Interviewer: The starting design is an antibody Fv against a transcriptional regulator from Corynebacterium.

The target sequence is: MKPKIIDAESGRELWTAIECAEFSGTARGTFTSYAGRGRAPKPVAKLHGLTLWDSQTIEEWVDDRAAGNKGLINSEETVAVAN

The starting design is: VH: EVQLVESGGGLVQPGGSLRLSCAASGFTFSFRYMNWVRQAPGKGLEWVGEIRRSHKGITTHYAESVKGRFTISRDDSKNSLYLQMNSLKTEDTAVYYCARLQIALFPEPGDKLAIDPWGQGTTVTVSS VL: DIVMTQTPLSLSVTPGQPASISCKSSQSIVNRYGNSVLNWVLQKPGQSPQRLIYEVSNRDSGVPDRFSGSGSGTDFTLKISRVEAEDVGVYYCMQMFQPYTFGQGTKLEIK

Predicted starting complex, target first:
């Protein structure tokens, strides 16, 4: 059994910190620390005390960071660090 | 425990084809980039290619040395990564590894990536 | 492709002595966030490769603190403060812009 949490209005899957860390390839504490420091996307809901993120927002956040590595090969440009 | 197990290696003649598999367990396979890396006998490591699935679709990237001859695919329902190798050359002789090759998003002191093991490898020999 | 050049290609060290391996990229490997995307990978004899250090200086879990990485831009260094017998193997630098590329490897041996 693998339960999913779905936003009833949008149909989007919602993720706990565990899924967010798994998707981003970080240790569990790293994602939680990023969220606490405002370096990760903001959560969108709580369910019985469980903090939830929009899965598509997390995918896009991870993709943007990974693309920054890929994109620099093509541009050779220095970029500012986002906070 | 994260495990990656490659299989499907063997002896093949130049111009032949071979399909490698990598069975993944211990992590959410559909979440992750997957890569093939090879090592010719007595030589260094060479990246072969990467495959990624997202809500926007599937993308692949290849090293120039294999582009047009090798195709990476995945079956997320079977937790499996594949490498289809066509038009094989003697220089394709190598041990082939599968790996996630995690990218650090925000490396800071004290921040850590998840454990990122490689598979044990499967040997491909291209010889007349 | 970004060419990664390691020196030396072979290193023979007396146990307890330091070792240093240089890695130089043919162009900058600083991403748009200001991070150099340079990893160090160790392949011990008869084993699969394993990541040792990611993004220049961050040690993976279980890596002893005698290993340290430094550098930025195009010039990077891996140092071992006191070489032990278990450190034998081939060390690769690897850059993480696609297409990903490795250095030629540095074989570390014990005298």
């Amino acid at each position: 059994m693998k339960p999913k949490i779905i936003d009833a209005e949008s149909g989007r899957e919602l993720w706990t910190a565990i899924e967010c860390a798994e998707f981003s390839g970080t240790a569990r504490g790293t994602f939680t620390s990023y969220a606490g420091r405002g370096r990760a996307p903001k959560p969108v809901a709580k369910l019985h005390g469980l903090t939830l993120w929009d899965s598509q927002t997390i995918e896009e956040w991870v993709d943007d960071r990974a693309a920054g590595n890929k994109g620099l090969i093509n541009s050779e440009e220095t970029v500012a660090v986002a906070n | 425990e994260v495990q990656l197990v490659e299989s499907g290696g063997g002896l093949v003649q130049p111009g032949g084809s071979l399909r490698l598999s990598c069975a993944a367990s211990g992590f959410t396979f559909s979440f992750r980039y997957m890569n093939w890396v090879r090592q010719a006998p007595g030589k260094g490591l060479e990246w072969v290619g990467e495959i990624r699935r997202s809500h926007k679709g599937i993308t692949t990237h290849y090293a120039e040395s294999v582009k047009g001859r090798f195709t990476i695919s995945r079956d997320d329902s079977k937790n499996s990564l594949y490498l289809q190798m066509n038009s094989l050359k003697t220089e394709d002789t190598a041990v082939y590894y599968c790996a996630r090759l995690q990218i650090a998003l925000f490396p800071e002191p004290g921040d850590k990536l998840a454990i990122d093991p490689w598979g044990q490898g499967t040997t491909v020999t291209v010889s007349s | 492709d970004i060419v990664m050049t390691q020196t030396p290609l072979s290193l023979s060290v007396t146990p307890g002595q330091p070792a240093s391996i240089s890695c130089k990229s043919s162009q900058s490997i600083v991403n748009r966030y200001g991070n150099s995307v340079l990893n160090w990978v160790l392949q011990k004899p008869g084993q699969s490769p394993q990541r040792l250090i990611y993004e220049v200086s961050n040690r993976d879990s279980g890596v002893p603190d005698r290993f340290s990485g430094s550098g930025s831009g195009t010039d990077f260094t891996l140092k071992i403060s006191r070489v032990e017998a278990e450190d034998v193997g081939v060390y690769y630098c690897m850059q993480m812009f696609q297409p990903y590329t490795f250095g030629q490897g540095t074989k570390l041996e014990i005298k």

How does it sit?

Designer: All structures and binding outcomes here are computed, not measured. Numbering runs sequentially along each chain, not by an antibody scheme.

Heavy-chain Phe31 rests against target Trp15, Glu19, Glu22 and Phe23. In CDR-H3, heavy-chain Leu105 and Phe106 together cover target Tyr34, Trp61, Val62 and Arg65. Heavy-chain Glu50 and Arg52 form salt bridges to target Lys70 and Asp63, respectively, while the light chain's CDR-L1 lies along the target helix from Asp64 to Asn69.

Interviewer: Good or bad for binding: light-chain Arg32→Phe?

Designer: Neither, by prediction. This CDR-L1 arginine forms a salt bridge with target Asp64. Phenylalanine gives that up, but stays against target Gly68 and adds a backbone hydrogen bond there, so the charge seems dispensable. The starting design remains the incumbent.

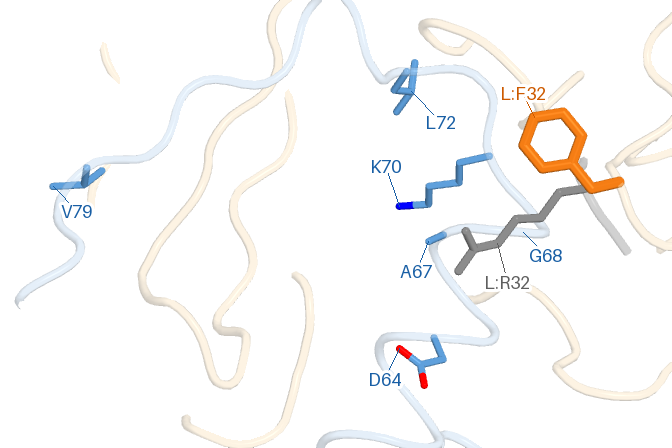
Light-chain Arg32→Phe, with the old side chain gray, the new one orange, and target residues including Asp64 and Gly68 blue. The close-ups each come from a single predicted structure, whose polar contacts are dashed; the text counts only contacts that most of the models share.

Interviewer: Is heavy-chain Phe31→Tyr and His55→Ser, with light-chain Arg32→Asn, an upgrade over the incumbent?

Designer: No, it's a predicted downgrade. The tyrosine adds hydrogen bonds to target Glu13 and Trp15. The serine, in CDR-H2, bonds to target Asp63 instead of Glu59, and the asparagine trades target Asp64 for hydrogen bonds to Gly68. These plausible contacts don't explain the decline.

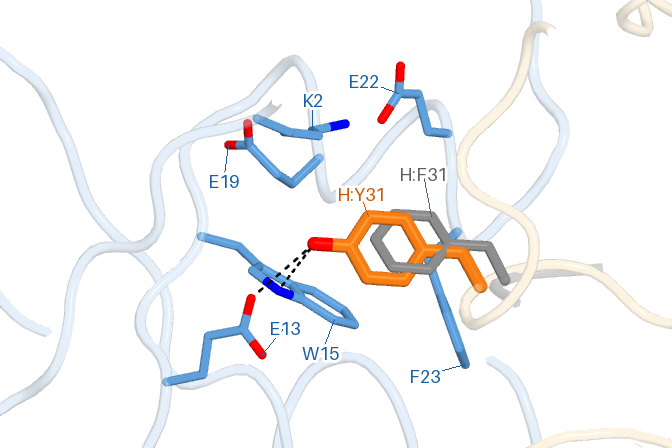
Heavy-chain Phe31→Tyr, with target Glu13, Trp15, Glu19, Glu22 and Phe23.

Interviewer: Explain what heavy-chain Arg52→Tyr and Lys112→Pro, plus light-chain Gln98→Lys, do to binding.

Designer: They impair predicted binding, and the candidate cannot be placed reliably. Tyrosine cannot keep the salt bridge to target Asp63, proline may disturb the backbone hydrogen bond to target Ala27, and lysine brings positive charge to a position beside target Lys70. Any of these could contribute.

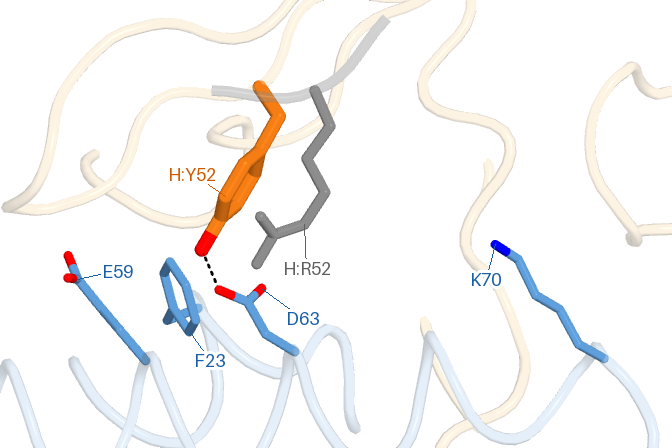
Heavy-chain Arg52→Tyr, with target Phe23, Glu59, Asp63 and Lys70.

Interviewer: What's the verdict on heavy-chain Arg32→Ile?

Designer: Unfavorable, with weaker predicted binding. This CDR-H1 arginine only grazes target Glu22, Phe23 and Gly25, yet with isoleucine the binding arrangement becomes uncertain. Perhaps a long, positive side chain suits the nearby acid and backbone carbonyls in a way a branched hydrocarbon cannot.

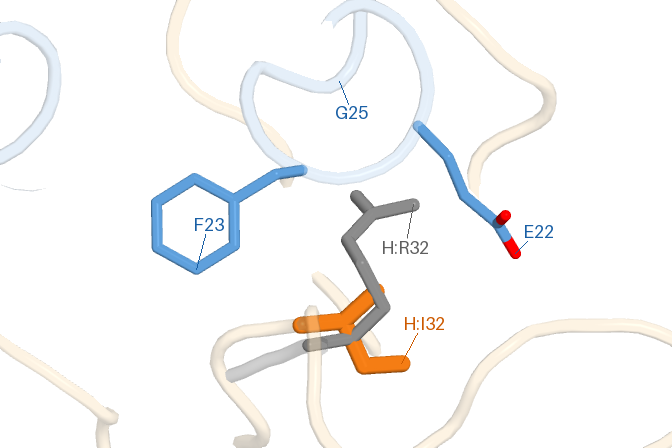
Heavy-chain Arg32→Ile, with target Glu22, Phe23 and Gly25.

Interviewer: What's the binding verdict on heavy-chain Phe31→Tyr with Arg52→Leu?

Designer: Favorable: stronger predicted binding, making this the incumbent. The tyrosine keeps contact with target Glu22 and Phe23, while the leucine drops the bridge to target Asp63 and finds no consistent partner. The antibody shifts, heavy-chain Arg32 now hydrogen-bonds to the backbone of target Glu22 and Phe23, and heavy-chain Arg53 leans on that phenylalanine. The gain may come from this reseating, though neither mutation can be credited alone.

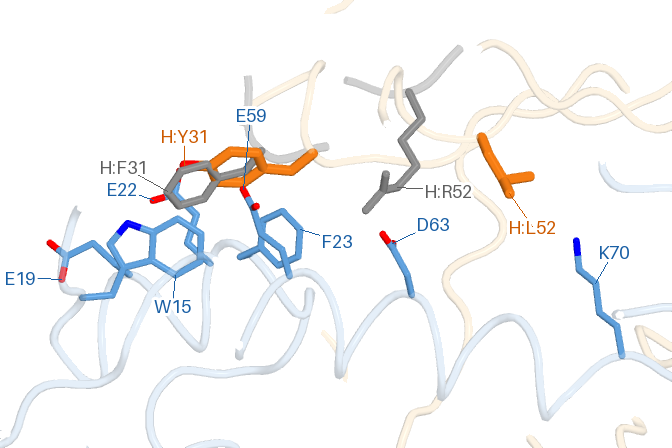
Heavy-chain Phe31→Tyr and Arg52→Leu, with target Trp15, Glu22, Phe23 and Asp63.

Interviewer: Should I expect heavy-chain Glu50→Lys to leave binding intact, or change it?

Designer: Expect a change, much for the worse. The CDR-H2 glutamate pairs with target Lys70, and reversing its charge probably turns attraction into repulsion. No dependable arrangement emerges to confirm that.

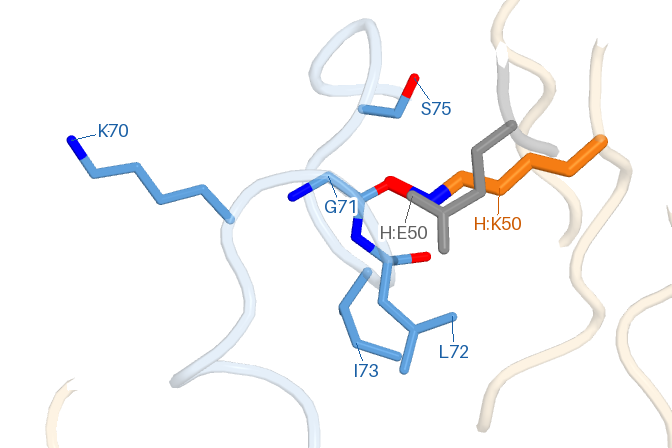
Heavy-chain Glu50→Lys, with target Lys70, Gly71 and Leu72.

Interviewer: Good or bad for binding: heavy-chain Asp111→Gly?

Designer: Neither good nor bad, as modelled, so the incumbent stays. This CDR-H3 aspartate lies against target Thr30 and pairs with target Arg37, whereas glycine merely brushes the threonine. New packing elsewhere, on target Asn69 and Lys70, may offset the loss.

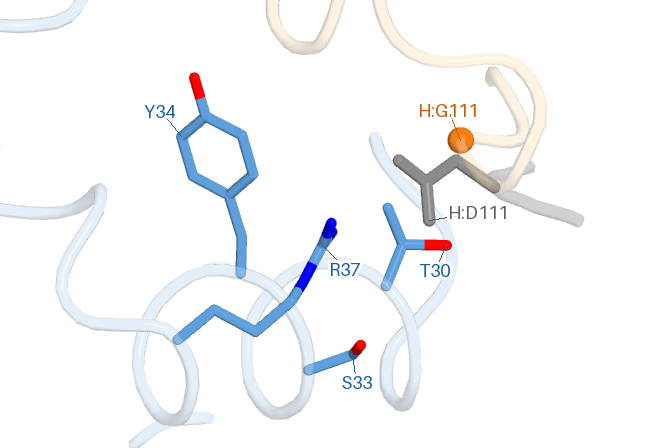
Heavy-chain Asp111→Gly, with target Thr30, Tyr34 and Arg37.

Interviewer: Is heavy-chain Thr59→Met an upgrade over the incumbent?

Designer: No, it's a computed downgrade. The compact CDR-H2 threonine sits against target Thr78, while the longer methionine only skims that residue and target Val79. Heavy-chain Arg53 also loses its hold on target Phe23 and Asp63, which may outweigh the contacts gained elsewhere.

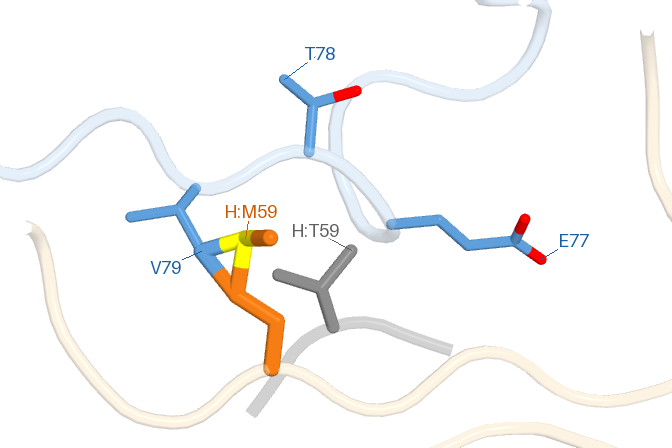
Heavy-chain Thr59→Met, with target Glu77, Thr78 and Val79.

Interviewer: Explain what heavy-chain Tyr33→Asn and His55→Ser do alongside light-chain Arg32→Asn and Tyr33→Gln.

Designer: They enhance predicted binding, and all four carry forward. Heavy-chain Ser55 hydrogen-bonds to target Glu59, which the histidine scarcely reaches in the preceding design, while heavy-chain Asn33 gives up packing on target Ala66. Light-chain Asn32 and Gln33 stay against target Gly68 and Arg65, respectively.

The antibody shifts again, gaining a salt bridge from heavy-chain Arg53 to target Glu59 and losing the one from heavy-chain Glu50 to target Lys70. Smaller polar side chains may permit this seating. The serine and light-chain asparagine also appear in an earlier losing candidate, so their company seems to matter.

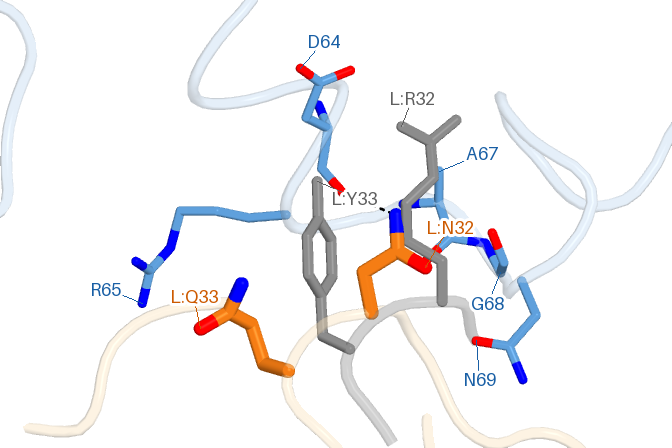
Light-chain Arg32→Asn and Tyr33→Gln, with the old binder overlaid on the new pose beside target Asp64, Arg65 and Gly68.

Interviewer: What's the verdict on heavy-chain Lys112→Asn?

Designer: Favorable: predicted binding improves, giving a new incumbent. Neither residue makes much contact, the lysine grazing target Ala27 and the asparagine target Gly25. The benefit may be indirect, since neighboring heavy-chain Asp111 exchanges a hydrogen bond to target Thr30 for bonds to target Thr26 and Tyr34, and settles against that tyrosine.

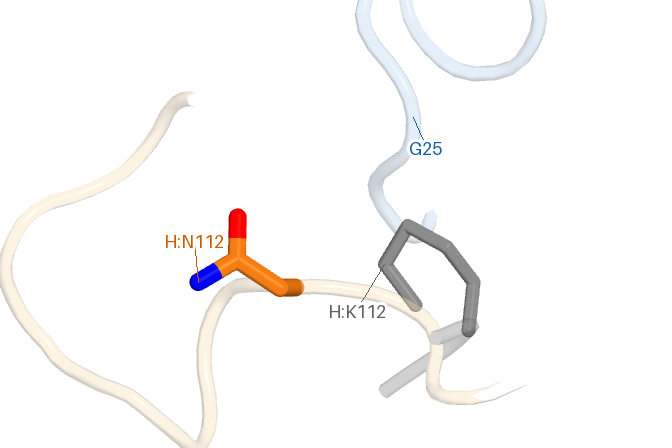
Heavy-chain Lys112→Asn, with the old binder overlaid on the new pose beside target Gly25.

Interviewer: What's the binding verdict on heavy-chain Asn33→Tyr, Leu52→Arg and Asp111→Lys, with light-chain Gln33→Tyr?

Designer: Unfavorable: far weaker predicted binding. In the incumbent, heavy-chain Asn33 and Leu52 now hold the target's tail, between Val79 and Asn83. Those contacts go as the antibody moves, although the arginine finds target Glu77. The lysine loses the hydrogen bonds to target Thr26 and Tyr34, and the light-chain tyrosine meets target Arg65 instead of Gly68. Several regions change at once, so the blame can't be assigned.

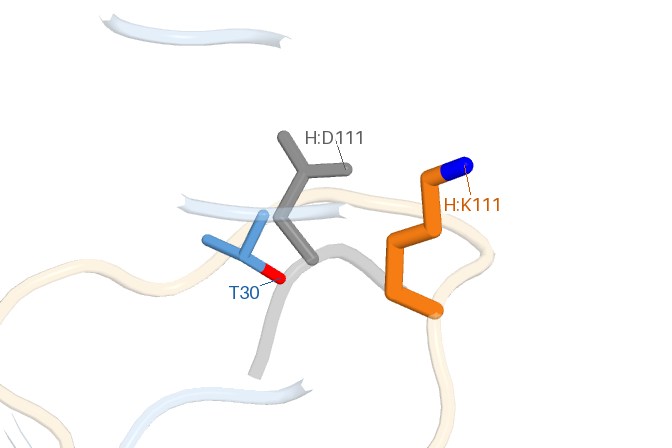
Heavy-chain Asp111→Lys, with the old binder overlaid on the new pose beside target Thr30.

Interviewer: Should I expect heavy-chain Tyr31→Thr, Arg32→Glu, Lys56→Arg and Asp111→Thr to leave binding intact, or change it?

Designer: Expect a large change for the worse. With no trustworthy placement, I can only reason from the old contacts. The ring against target Trp15 and Phe23 disappears, an acid replaces the arginine bonded to target Phe23's backbone, and the partners of target Asp63 and Tyr34 both change. The individual costs are unknown.

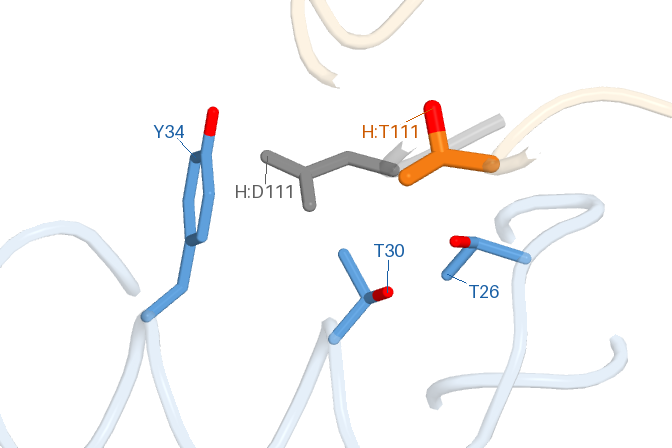
Heavy-chain Asp111→Thr, with target Thr26, Thr30 and Tyr34.

Interviewer: Good or bad for binding: heavy-chain Ala104→Arg?

Designer: Neither, in the prediction, and the incumbent stands. The CDR-H3 alanine's backbone hydrogen bond to target Asn69 goes, and arginine finds no lasting partner. Hydrogen bonds elsewhere are both gained and lost, perhaps cancelling out.

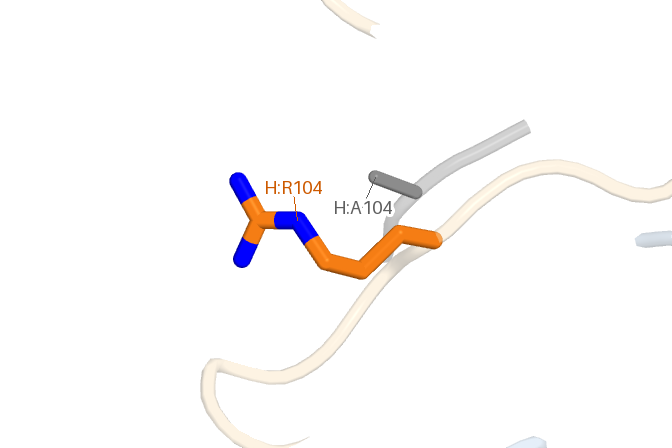
Heavy-chain Ala104→Arg, with no target residue near enough to be drawn.

Interviewer: Is heavy-chain Asp111→His an upgrade over the incumbent?

Designer: No, it's a predicted downgrade. Histidine stays against target Thr30 and gains a backbone hydrogen bond with target Ala27, but loses aspartate's bonds to target Thr26 and Tyr34. Since glycine is tolerated in an earlier background, the trouble may be bulk more than lost charge.

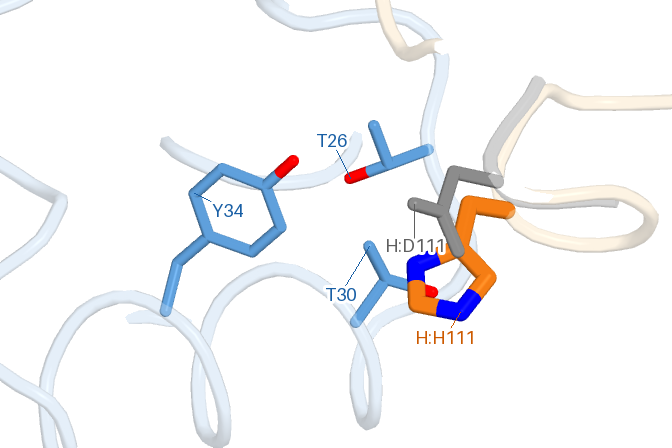
Heavy-chain Asp111→His, with target Thr26, Thr30 and Tyr34.

Interviewer: Explain what light-chain Gln33→Tyr does to binding by itself.

Designer: It leaves predicted binding about unchanged, so it isn't kept. Glutamine lies against target Gly68 with a backbone hydrogen bond, while tyrosine makes only glancing contact with target Arg65. The contacts don't show why that loss is tolerated.

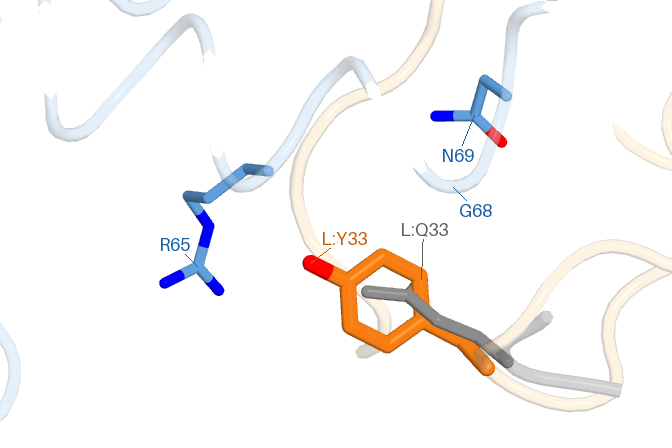
Light-chain Gln33→Tyr, with target Arg65, Gly68 and Asn69.

Interviewer: What's the verdict on heavy-chain Ala104→Arg with light-chain Gln33→Tyr and Pro99→Leu?

Designer: Favorable: predicted binding improves, and all three are kept. The tyrosine now rests on target Arg65 and Gly68 and hydrogen-bonds to the former's backbone. Heavy-chain Leu105 gains packing against target Arg65 and Asn69. The new arginine only brushes target Gly25, and light-chain position 99, in CDR-L3, has no regular target contact before or after. The first two mutations are each neutral alone, so the leucine may reshape the loops indirectly, or the combination may be what counts.

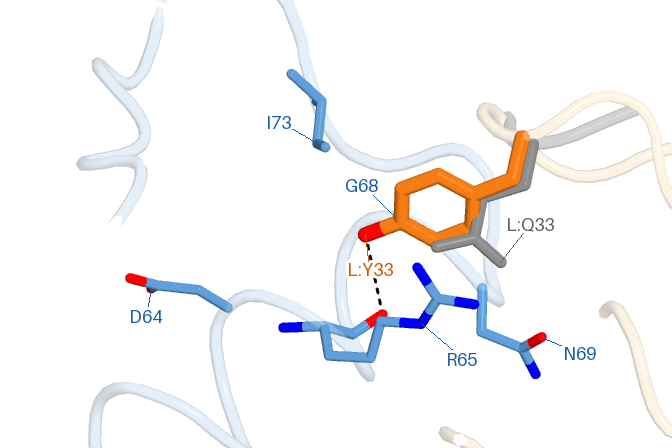
Light-chain Gln33→Tyr, with target Asp64, Arg65, Gly68, Asn69 and Ile73.

Interviewer: Which design comes out best overall?

Designer: That candidate, with far better predicted binding than the start and a confidently modelled interface. It carries heavy-chain Phe31→Tyr, Tyr33→Asn, Arg52→Leu, His55→Ser, Ala104→Arg and Lys112→Asn, plus light-chain Arg32→Asn and Pro99→Leu. Light-chain position 33 is back to its original tyrosine.

Its sequence is: VH: EVQLVESGGGLVQPGGSLRLSCAASGFTFSYRNMNWVRQAPGKGLEWVGEILRSSKGITTHYAESVKGRFTISRDDSKNSLYLQMNSLKTEDTAVYYCARLQIRLFPEPGDNLAIDPWGQGTTVTVSS VL: DIVMTQTPLSLSVTPGQPASISCKSSQSIVNNYGNSVLNWVLQKPGQSPQRLIYEVSNRDSGVPDRFSGSGSGTDFTLKISRVEAEDVGVYYCMQMFQLYTFGQGTKLEIK

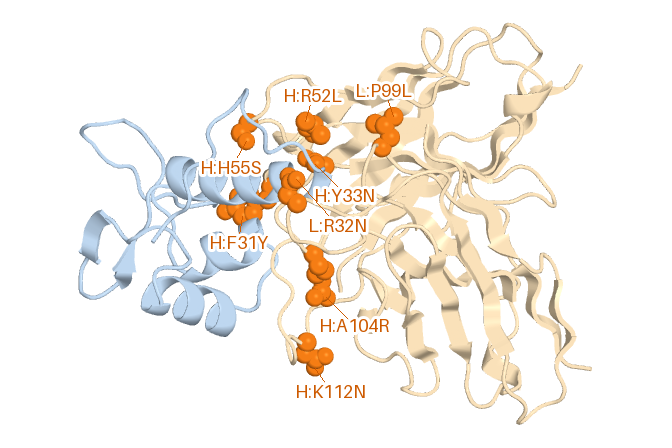
The whole final complex, with the target pale blue, the binder pale orange, and side chains that differ from the start as orange spheres.

Interviewer: What does this target want from a binder?

Designer: The predictions favor an aromatic ring at heavy-chain position 31 against target Trp15 and Phe23, with heavy-chain Arg32 bonding to the nearby target backbone. The target's acidic Glu59 and Asp63 suit positive or hydrogen-bonding partners, here heavy-chain Arg53, Ser55 and Lys56.

They favor hydrophobic side chains at heavy-chain positions 105 and 106, covering the surface around target Tyr34, Trp61 and Arg65, though no mutation probes these directly. Beside them, heavy-chain Glu108 and Asp111 hydrogen-bond to target Tyr34 and Thr30. Light-chain Asn31, Asn32 and Tyr33 supply neutral hydrogen bonding and packing along target Arg65 to Ile73.

They disfavor lysine at heavy-chain position 50, isoleucine in place of heavy-chain Arg32, methionine at heavy-chain position 59 and histidine at heavy-chain position 111. Nor do they favor keeping every salt bridge at all costs, since some improved candidates give one up as the antibody settles differently.